# Side-chain requirements of a minibinder against RNA 2',3'-cyclic phosphodiesterase

The target is an RNA 2',3'-cyclic phosphodiesterase from Nitriliruptor, or possibly one domain of it. Its binding site consists of β-strands bearing aromatic and small polar side chains, with several arginines on the strands and surrounding loops. The binder is a helical protein of 65 residues. All structures and binding outcomes described here are computed rather than measured.

Target sequence: MSGEPTWRLFVALPIPDHVRVLGQAALAPARDAGADLTWTRPEGWHLTLAFLGNVPENRVPEVEAAVGGAVRAHGTGPIGCEVTGADRFDGRALFLSVADDPRGAIAALGDAIQTTLAAADLPVTSRPVRPHLTLARGGRRGARVTDEVVAAVAAVAARWEADEVNLVRSHLGDGPARYEPVATWGLTGRA

Starting binder sequence: GARERAEEVVASYSEEELRALLLYGSPDAPFDIAEENEVTEEEATELFDLLMDLEKRFLEEERRR

Structure prediction before any mutation:
């Protein structure tokens, strides 16, 4: 039983504005086909690197230090990103698959961050990162991502460079999730 | 209150469904579950505690197989 204030945190690569605008326009047919799904706000689109869950507020500075340290120590520069297709997880989430250049760079960065957080005894999921952009979720019991919805987003194409890592606080319970960046680090390469 | 609601949300899934979502689904699965069940902010805090504990248990069980 915790009376301690907590923040709900994750670490992610943000989606650049121009990709967000193009993606939003391209999704109109899919939104019609999936009107009963809950669609992620374009402002909230991201590629998750690490999921921490509830973190005591007084440990948030430790999280910031660990993530920043991991990014610096890992030393990657900007990562090329490209949408390669659409799919769904168990009918509950619609997503775009993202390929990276160098290949595996997103997963390696995520692994470095997760490893550093775990070594600091901070809450974190210990799972391989598979780069993907979640577009919609089942919004009610019974709503599912159909073949029609997946096909409607299959033509979406986008390329960009990921050059920042965000520590993000999530807020739930008032429509789709809202995300508040807490800290940001550049992917500048080894200095 | 919020804890009771979070327990109801967890109980509405089979253990097999939760294992699939938490181990083999998106890293964002706790958000998916929270949004599917339209939980409040306070309910989400309780729910995430329950889901993280379940994930730890499931991961330990998978390593023993």
């Amino acid at each position: 039983m915790s009376g301690e204030p907590t923040w709900r945190l994750f670490v992610a690569l943000p989606i650049p504005d121009h990709v967000r605008v193009l993606g939003q326009a391209a999704l109109a047919p899919a939104r019609d086909a999936g009107a009963d799904l809950t669609w992620t706000r374009p402002e909230g689109w991201h590629l998750t690197l690490a999921f921490l869950g509830n973190v005591p507020e007084n440990r948030v500075p430790e999280v910031e230090a660990a993530v920043g340290g991991a990014v610096r120590a890992h030393g990657t520069g900007p990562i090329g990103c490209e949408v390669t297709g659409a799919d769904r997880f168990d009918g509950r989430a619609l997503f775009l698959s993202v390929a990276d250049d160098p290949r595996g760079a997103i997963a390696a960065l995520g692994d470095a961050i997760q490893t550093t957080l775990a070594a600091a005894d901070l809450p974190v999921t210990s799972r391989p990162v598979r780069p993907h952009l979640t577009l919609a979720r089942g919004g009610r019991r019974g709503a599912r991502v159909t073949d029609e919805v997946v096909a409607a987003v299959a033509a979406v194409a986008a390329r960009w460079e990921a050059d920042e890592v965000n520590l993000v606080r999530s807020h739930l319970g008032d429509g789709p999730a809202r995300y508040e960046p807490v800290a940001t680090w550049g992917l500048t390469g080894r200095a | 209150g919020a804890r009771e609601r979070a327990e109801e949300v967890v109980a509405s899934y089979s253990e097999e469904e939760l294992r699939a979502l938490l181990l083999y689904g998106s890293p964002d699965a706790p958000f998916d579950i929270a949004e599917e069940n339209e939980v409040t902010e306070e309910e989400a805090t309780e729910l995430f505690d329950l889901l993280m504990d379940l994930e730890k248990r499931f991961l330990e069980e998978e390593r023993r197989r």

The binder initially meets the site through helix 2, the loop that follows it, and helices 3 and 4. Each mutant is compared with its parent, the best design at that point.

## Helix 2 and the acidic side chains

Y24->M ranks about level with the parent. The binder's Y24, in helix 2, forms a backbone hydrogen bond with target R130, whereas methionine only grazes target R127. Binder L21 also loses its contact with target R92. Neither the aromatic ring nor these contacts appear essential, but with nothing gained the parent is retained.

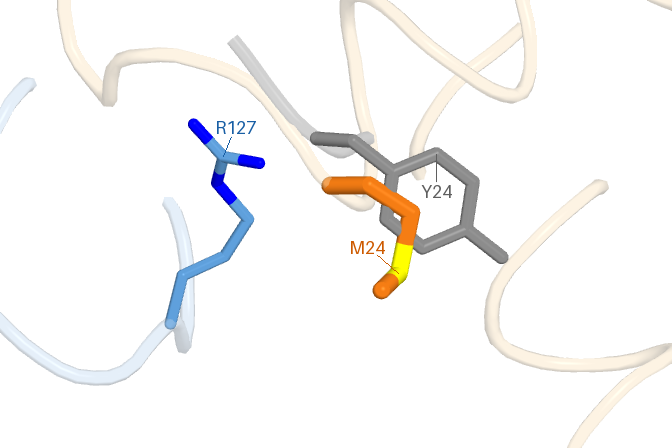
Y24->M beside target R127, with the old side chain in gray, the new one in orange and the target in blue. The close-ups each come from a single predicted structure, whose polar contacts are dashed; only those that persist from model to model count as bonds in the text.

E41->D, in helix 4, is predicted to be tolerated and is not adopted here. The binder's glutamate makes a salt bridge with target R8 and a hydrogen bond to the backbone of target L172. Aspartate keeps both and adds a backbone hydrogen bond with R8, suggesting that an acid one methylene shorter still reaches its partners.

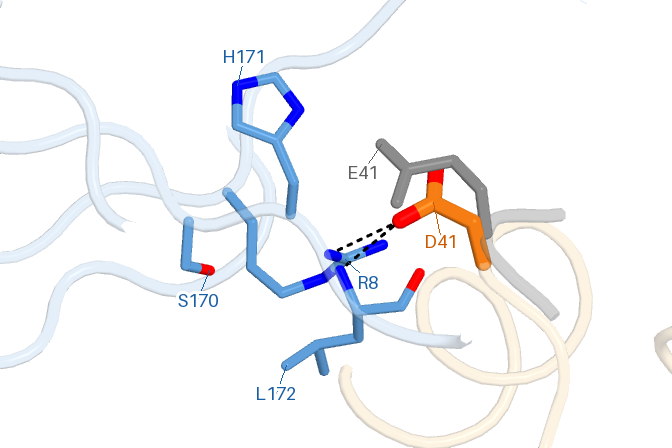
E41->D with target R8, S170, H171 and L172.

The double mutant E17->R/D49->Y leaves the ranking essentially unchanged. Binder position 17 trades a salt bridge with target R92 for one with target D90, bringing its new positive charge close to R92. At binder position 49, a hydrogen bond to target N54 gives way to packing against the same residue. These exchanges may offset one another, although neither mutation is tested alone, and neither is kept.

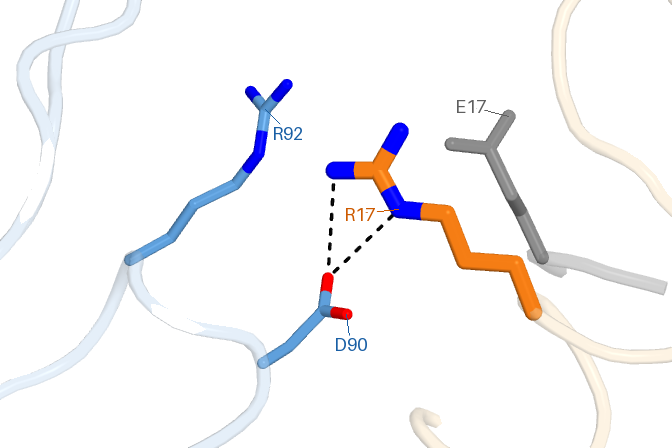
E17->R with target D90 and R92.

With D32->Y, in helix 3, there is neither a predicted gain nor a loss. The binder's aspartate lies against target R137 and pairs with its charge. Tyrosine gives up the salt bridge but still rests on R137, and it both touches and hydrogen-bonds to target T134. The new contacts plausibly compensate for the lost charge pair, and the parent keeps D32.

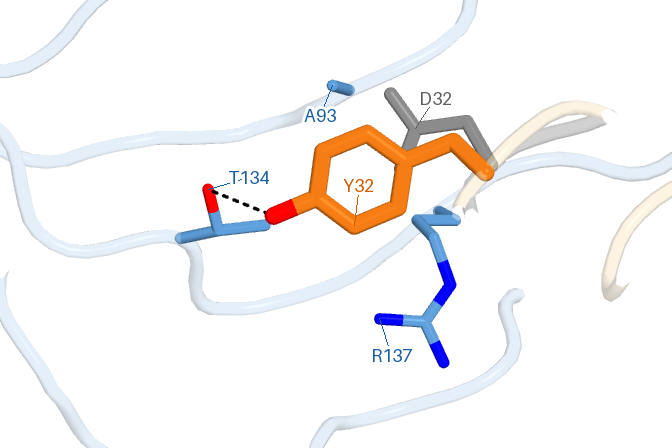
D32->Y with target A93, T134 and R137.

E36->L ranks worse than the parent. Binder E36, also in helix 3, lies along target R92 and forms a salt bridge with it. The leucine mutant cannot be placed reliably on the target, so its contacts are unknown. A reasonable inference is that a nonpolar side chain is a poor substitute for an acid beside this arginine.

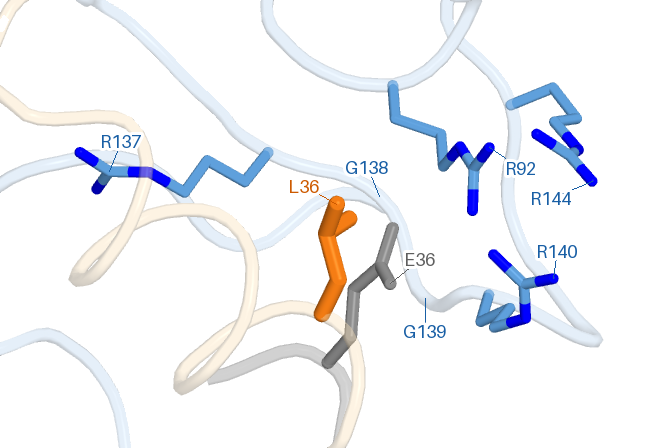
E36->L with target R92, R137, G138, G139, R140 and R144.

## The faces of helices 3 and 4

E41->L brings a large predicted loss. Leucine can make neither the salt bridge to target R8 nor a side-chain hydrogen bond to the backbone of target L172, and no dependable bound arrangement emerges. Since aspartate is tolerated here, the carboxylate seems to matter much more than the length of the side chain.

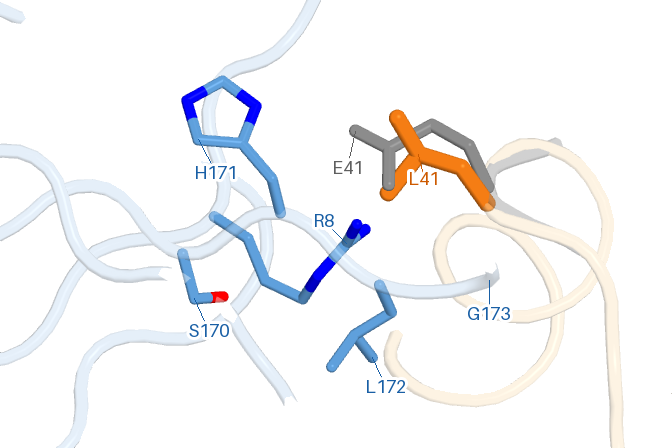
E41->L laid onto the parent's pose, with target R8, S170, H171, L172 and G173.

F48->D ranks far lower than the parent. Binder F48 projects from helix 4 against target R8, F51 and L172, while the mutant's position on the target is uncertain. Although an acid might seem a suitable partner for R8, aspartate removes a broad nonpolar surface and would probably bury a charge beside two hydrophobic residues.

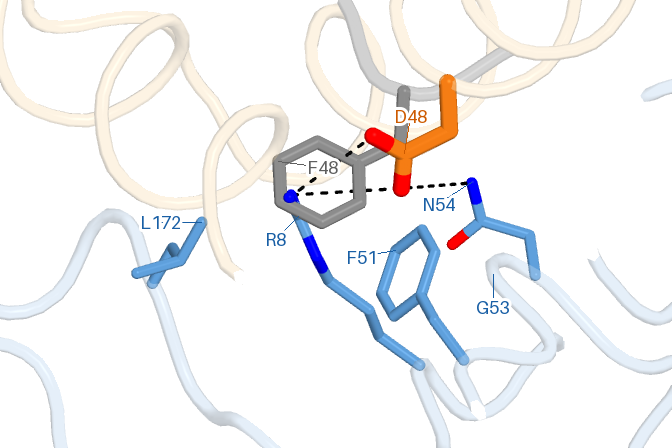
F48->D with target R8, F51, G53, N54 and L172.

The charge reversal E36->R is predicted to be damaging. The binder's arginine still lies against target R92, but the former salt bridge becomes a close approach of two positive charges. A new contact between binder M52 and target V124 does not make up the difference. Together with the leucine result, this points to a preference for negative charge at position 36.

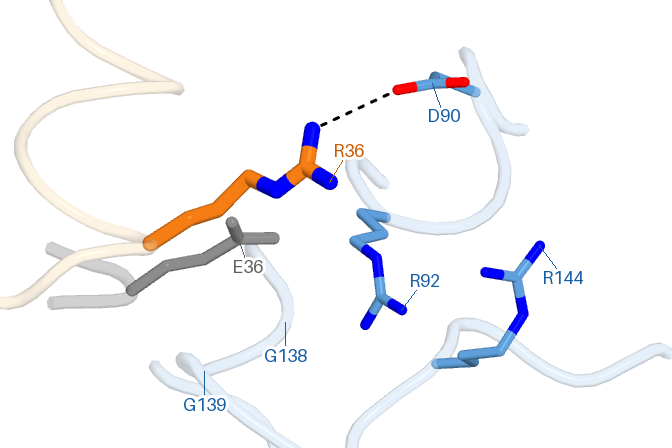
E36->R with target D90, R92, G138, G139 and R144.

E35->I/E41->P ranks far worse. In the parent, binder E35 pairs with target R137 and hydrogen-bonds to the backbone of target A177, much as binder E41 engages target R8 and L172. The mutant lacks both acids and yields no trustworthy model of the complex; proline may also disturb helix 4. Losing the acid at 41 could be sufficient, so the cost of I35 remains unknown.

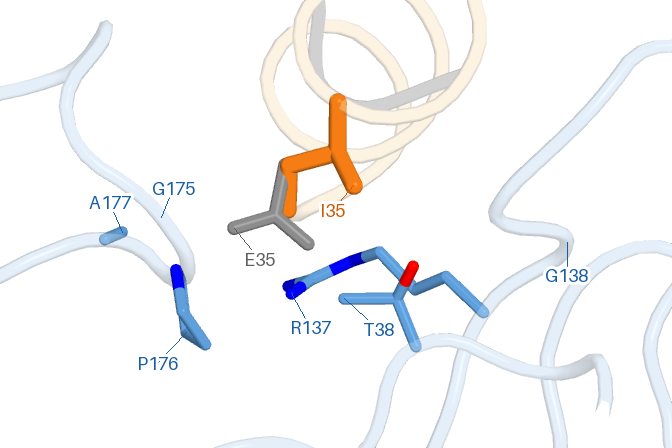
E35->I laid onto the parent's pose, with target T38, R137, G138, G175, P176 and A177.

## The central loop and the helices around it

G25->Q ranks about the same as the parent and is not carried forward. The binder's glycine, at the start of the loop after helix 2, makes backbone hydrogen bonds with target R127 and R130. Glutamine instead leans on target F89, a contact that binder S26 gives up. The loop apparently does not depend on glycine's flexibility here.

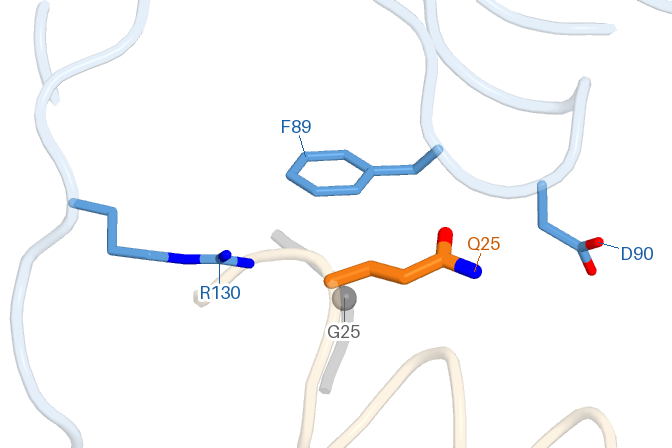
G25->Q with target F89, D90 and R130.

L21->E/F48->M ranks better and becomes the parent. Where binder L21 simply rests on target R92, glutamate forms salt bridges with target R92 and R137. Binder M48 keeps the contact with target R8 and reaches N54, but lacks the phenylalanine's contacts with F51 and L172. Binder E41 also loses its hydrogen bond to the backbone of target L172. Better charge pairing is a plausible explanation, yet neither mutation can be credited separately. Position 48 evidently accepts a flexible nonpolar residue in this combination.

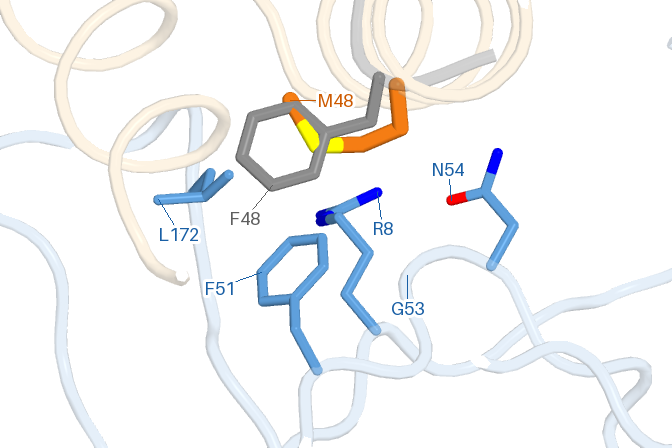
F48->M with target R8, F51, G53, N54 and L172.

For E36->N/E41->V, the predicted loss is large. In the new parent, binder E36 pairs with target R137 and touches G139; asparagine keeps the latter contact but exchanges the salt bridge for a hydrogen bond to the backbone of target G138. Binder V41 sits against target G173 and D174, with no salt bridge to R8. The result fits the earlier penalties for removing either acid, though their shares cannot be separated.

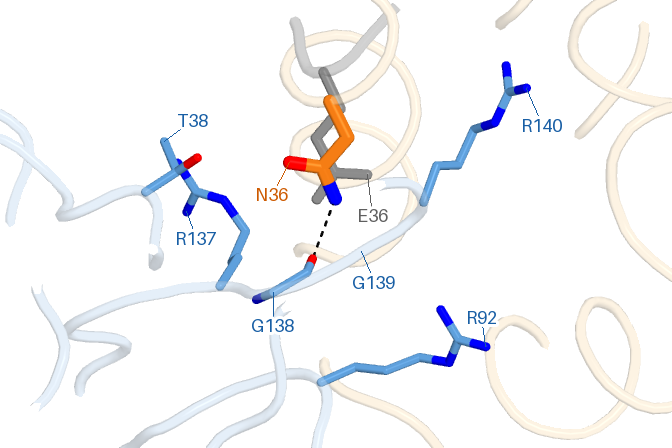
E36->N with target T38, R92, R137, G138, G139 and R140.

L23->I is predicted to be tolerated, and the parent stays as it is. The backbone hydrogen bond between binder L23 and target R127 gives way to a marginal contact, and binder E17 loses a salt bridge that it makes with target R140 in this parent. As at positions 24 and 25, the ranking seems insensitive to the exact contacts near the end of helix 2.

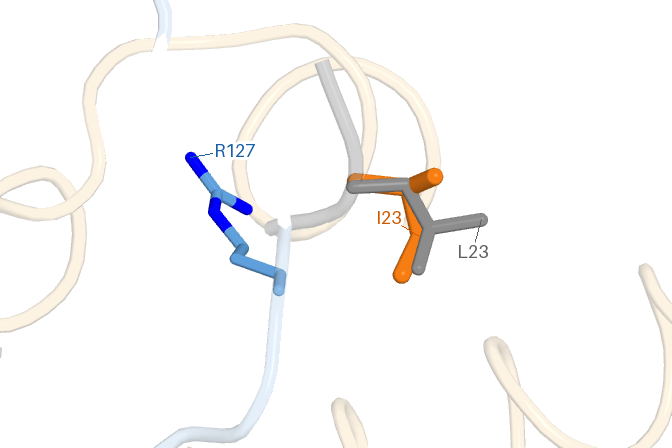
L23->I beside target R127.

## Contacts with the target's strands

E41->D, now made alongside binder E21 and M48, ranks higher and is carried forward. The parent's glutamate has only its salt bridge to target R8, which aspartate preserves while adding a backbone hydrogen bond with the same residue. Binder S12 and E17 meanwhile lose their polar contacts with target R140. The shorter acid may fit the altered interface better. However, the same added bond accompanies a neutral result in the starting design, so the contacts do not fully explain the difference. A mutation's predicted value can thus depend on the rest of the sequence.

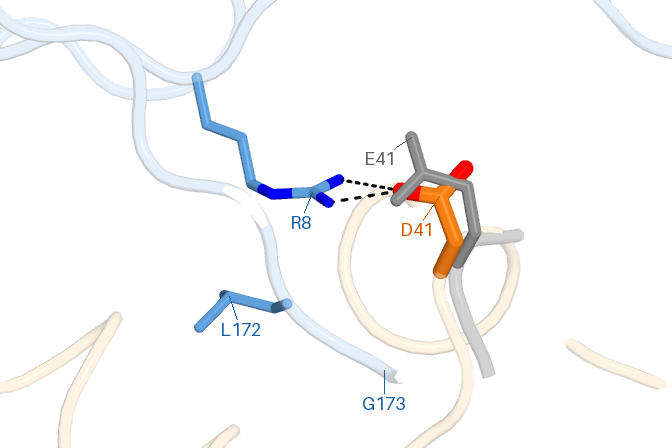
E41->D with target R8, L172 and G173.

D28->L is predicted to be advantageous, and this mutant becomes the parent. The aspartate in the binder's loop hydrogen-bonds to target H46 and T48, whereas leucine settles against the rings of target F10, F51 and Y179. Elsewhere, binder S12, A20 and S26 gain contacts with target R140, R92 and T134, respectively, and binder G25 loses its bond to target R127. Leucine probably suits this spot because it covers aromatic surface without the cost of stripping water from a carboxylate, a cost that hydrogen bonds may only partly repay.

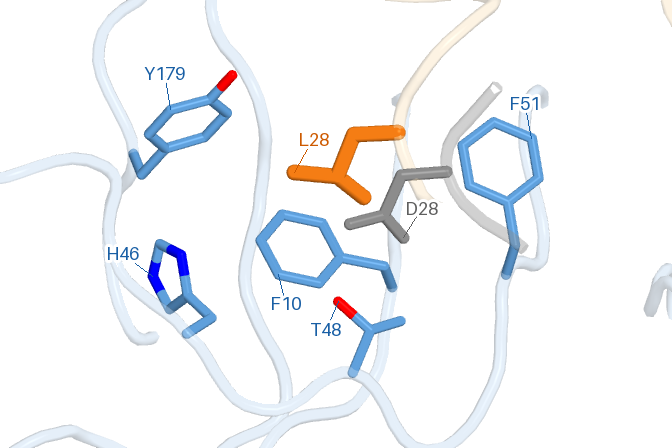
D28->L with target F10, H46, T48, F51 and Y179.

F31->Q ranks lower and is not kept. Binder F31, in helix 3, nestles among target R8, F10, F51, S170 and L172. Glutamine hydrogen-bonds to target S170 and Y179 but retains packing only with L172, and binder L28 loses touch with target Y179. The new polar bonds appear unable to replace a ring that fills this largely hydrophobic patch.

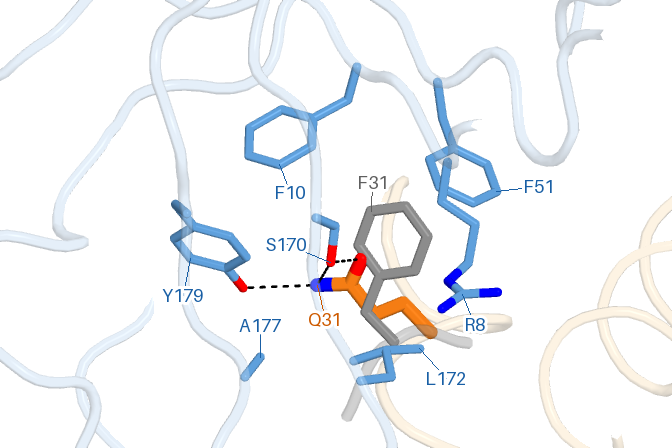
F31->Q with target R8, F10, F51, S170, L172, A177 and Y179.

## The assembled interface

The best design overall carries L21->E/D28->L/E41->D/F48->M. It ranks far better than the starting binder, and its interface is predicted with confidence.

Final binder sequence: GARERAEEVVASYSEEELRAELLYGSPLAPFDIAEENEVTDEEATELMDLLMDLEKRFLEEERRR

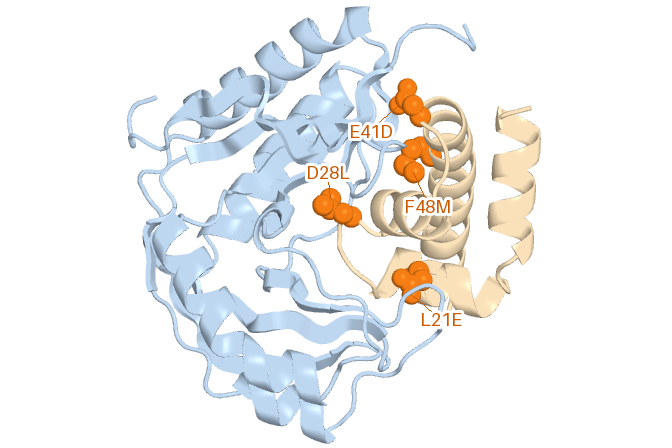
The whole final complex, with the target in pale blue, the binder in pale orange and the side chains that differ from the start as orange spheres.

The predictions favor a binder with a nonpolar center and acids around it. At the center, binder F31 and L28 cover target F10 and F51, with L28 extending to target Y179, so an aromatic ring at 31 and an aliphatic side chain at 28 are preferred to the polar alternatives examined. Position 48 is best kept nonpolar, as phenylalanine or, together with E21, methionine. Binder P30, A44 and M52 add packing against target F51 or L172, but their importance is untested.

Around this center, the clearest preference is for an acid at binder position 41 facing target R8, with aspartate favored once E21 and M48 are present. Glutamate is also favored at binder position 36, where it pairs with target R92 or R137. The case for binder E21 is less certain, because it enters together with M48 and its salt bridges are absent from the final model. Binder positions 17, 23, 24, 25, 32 and 49 tolerate the replacements tried, so not every salt bridge or hydrogen bond needs preserving.

The predictions argue against removing the acid at 41, placing a nonpolar or positive residue at 36, introducing an acid at 48, or exchanging the ring at 31 for a polar side chain.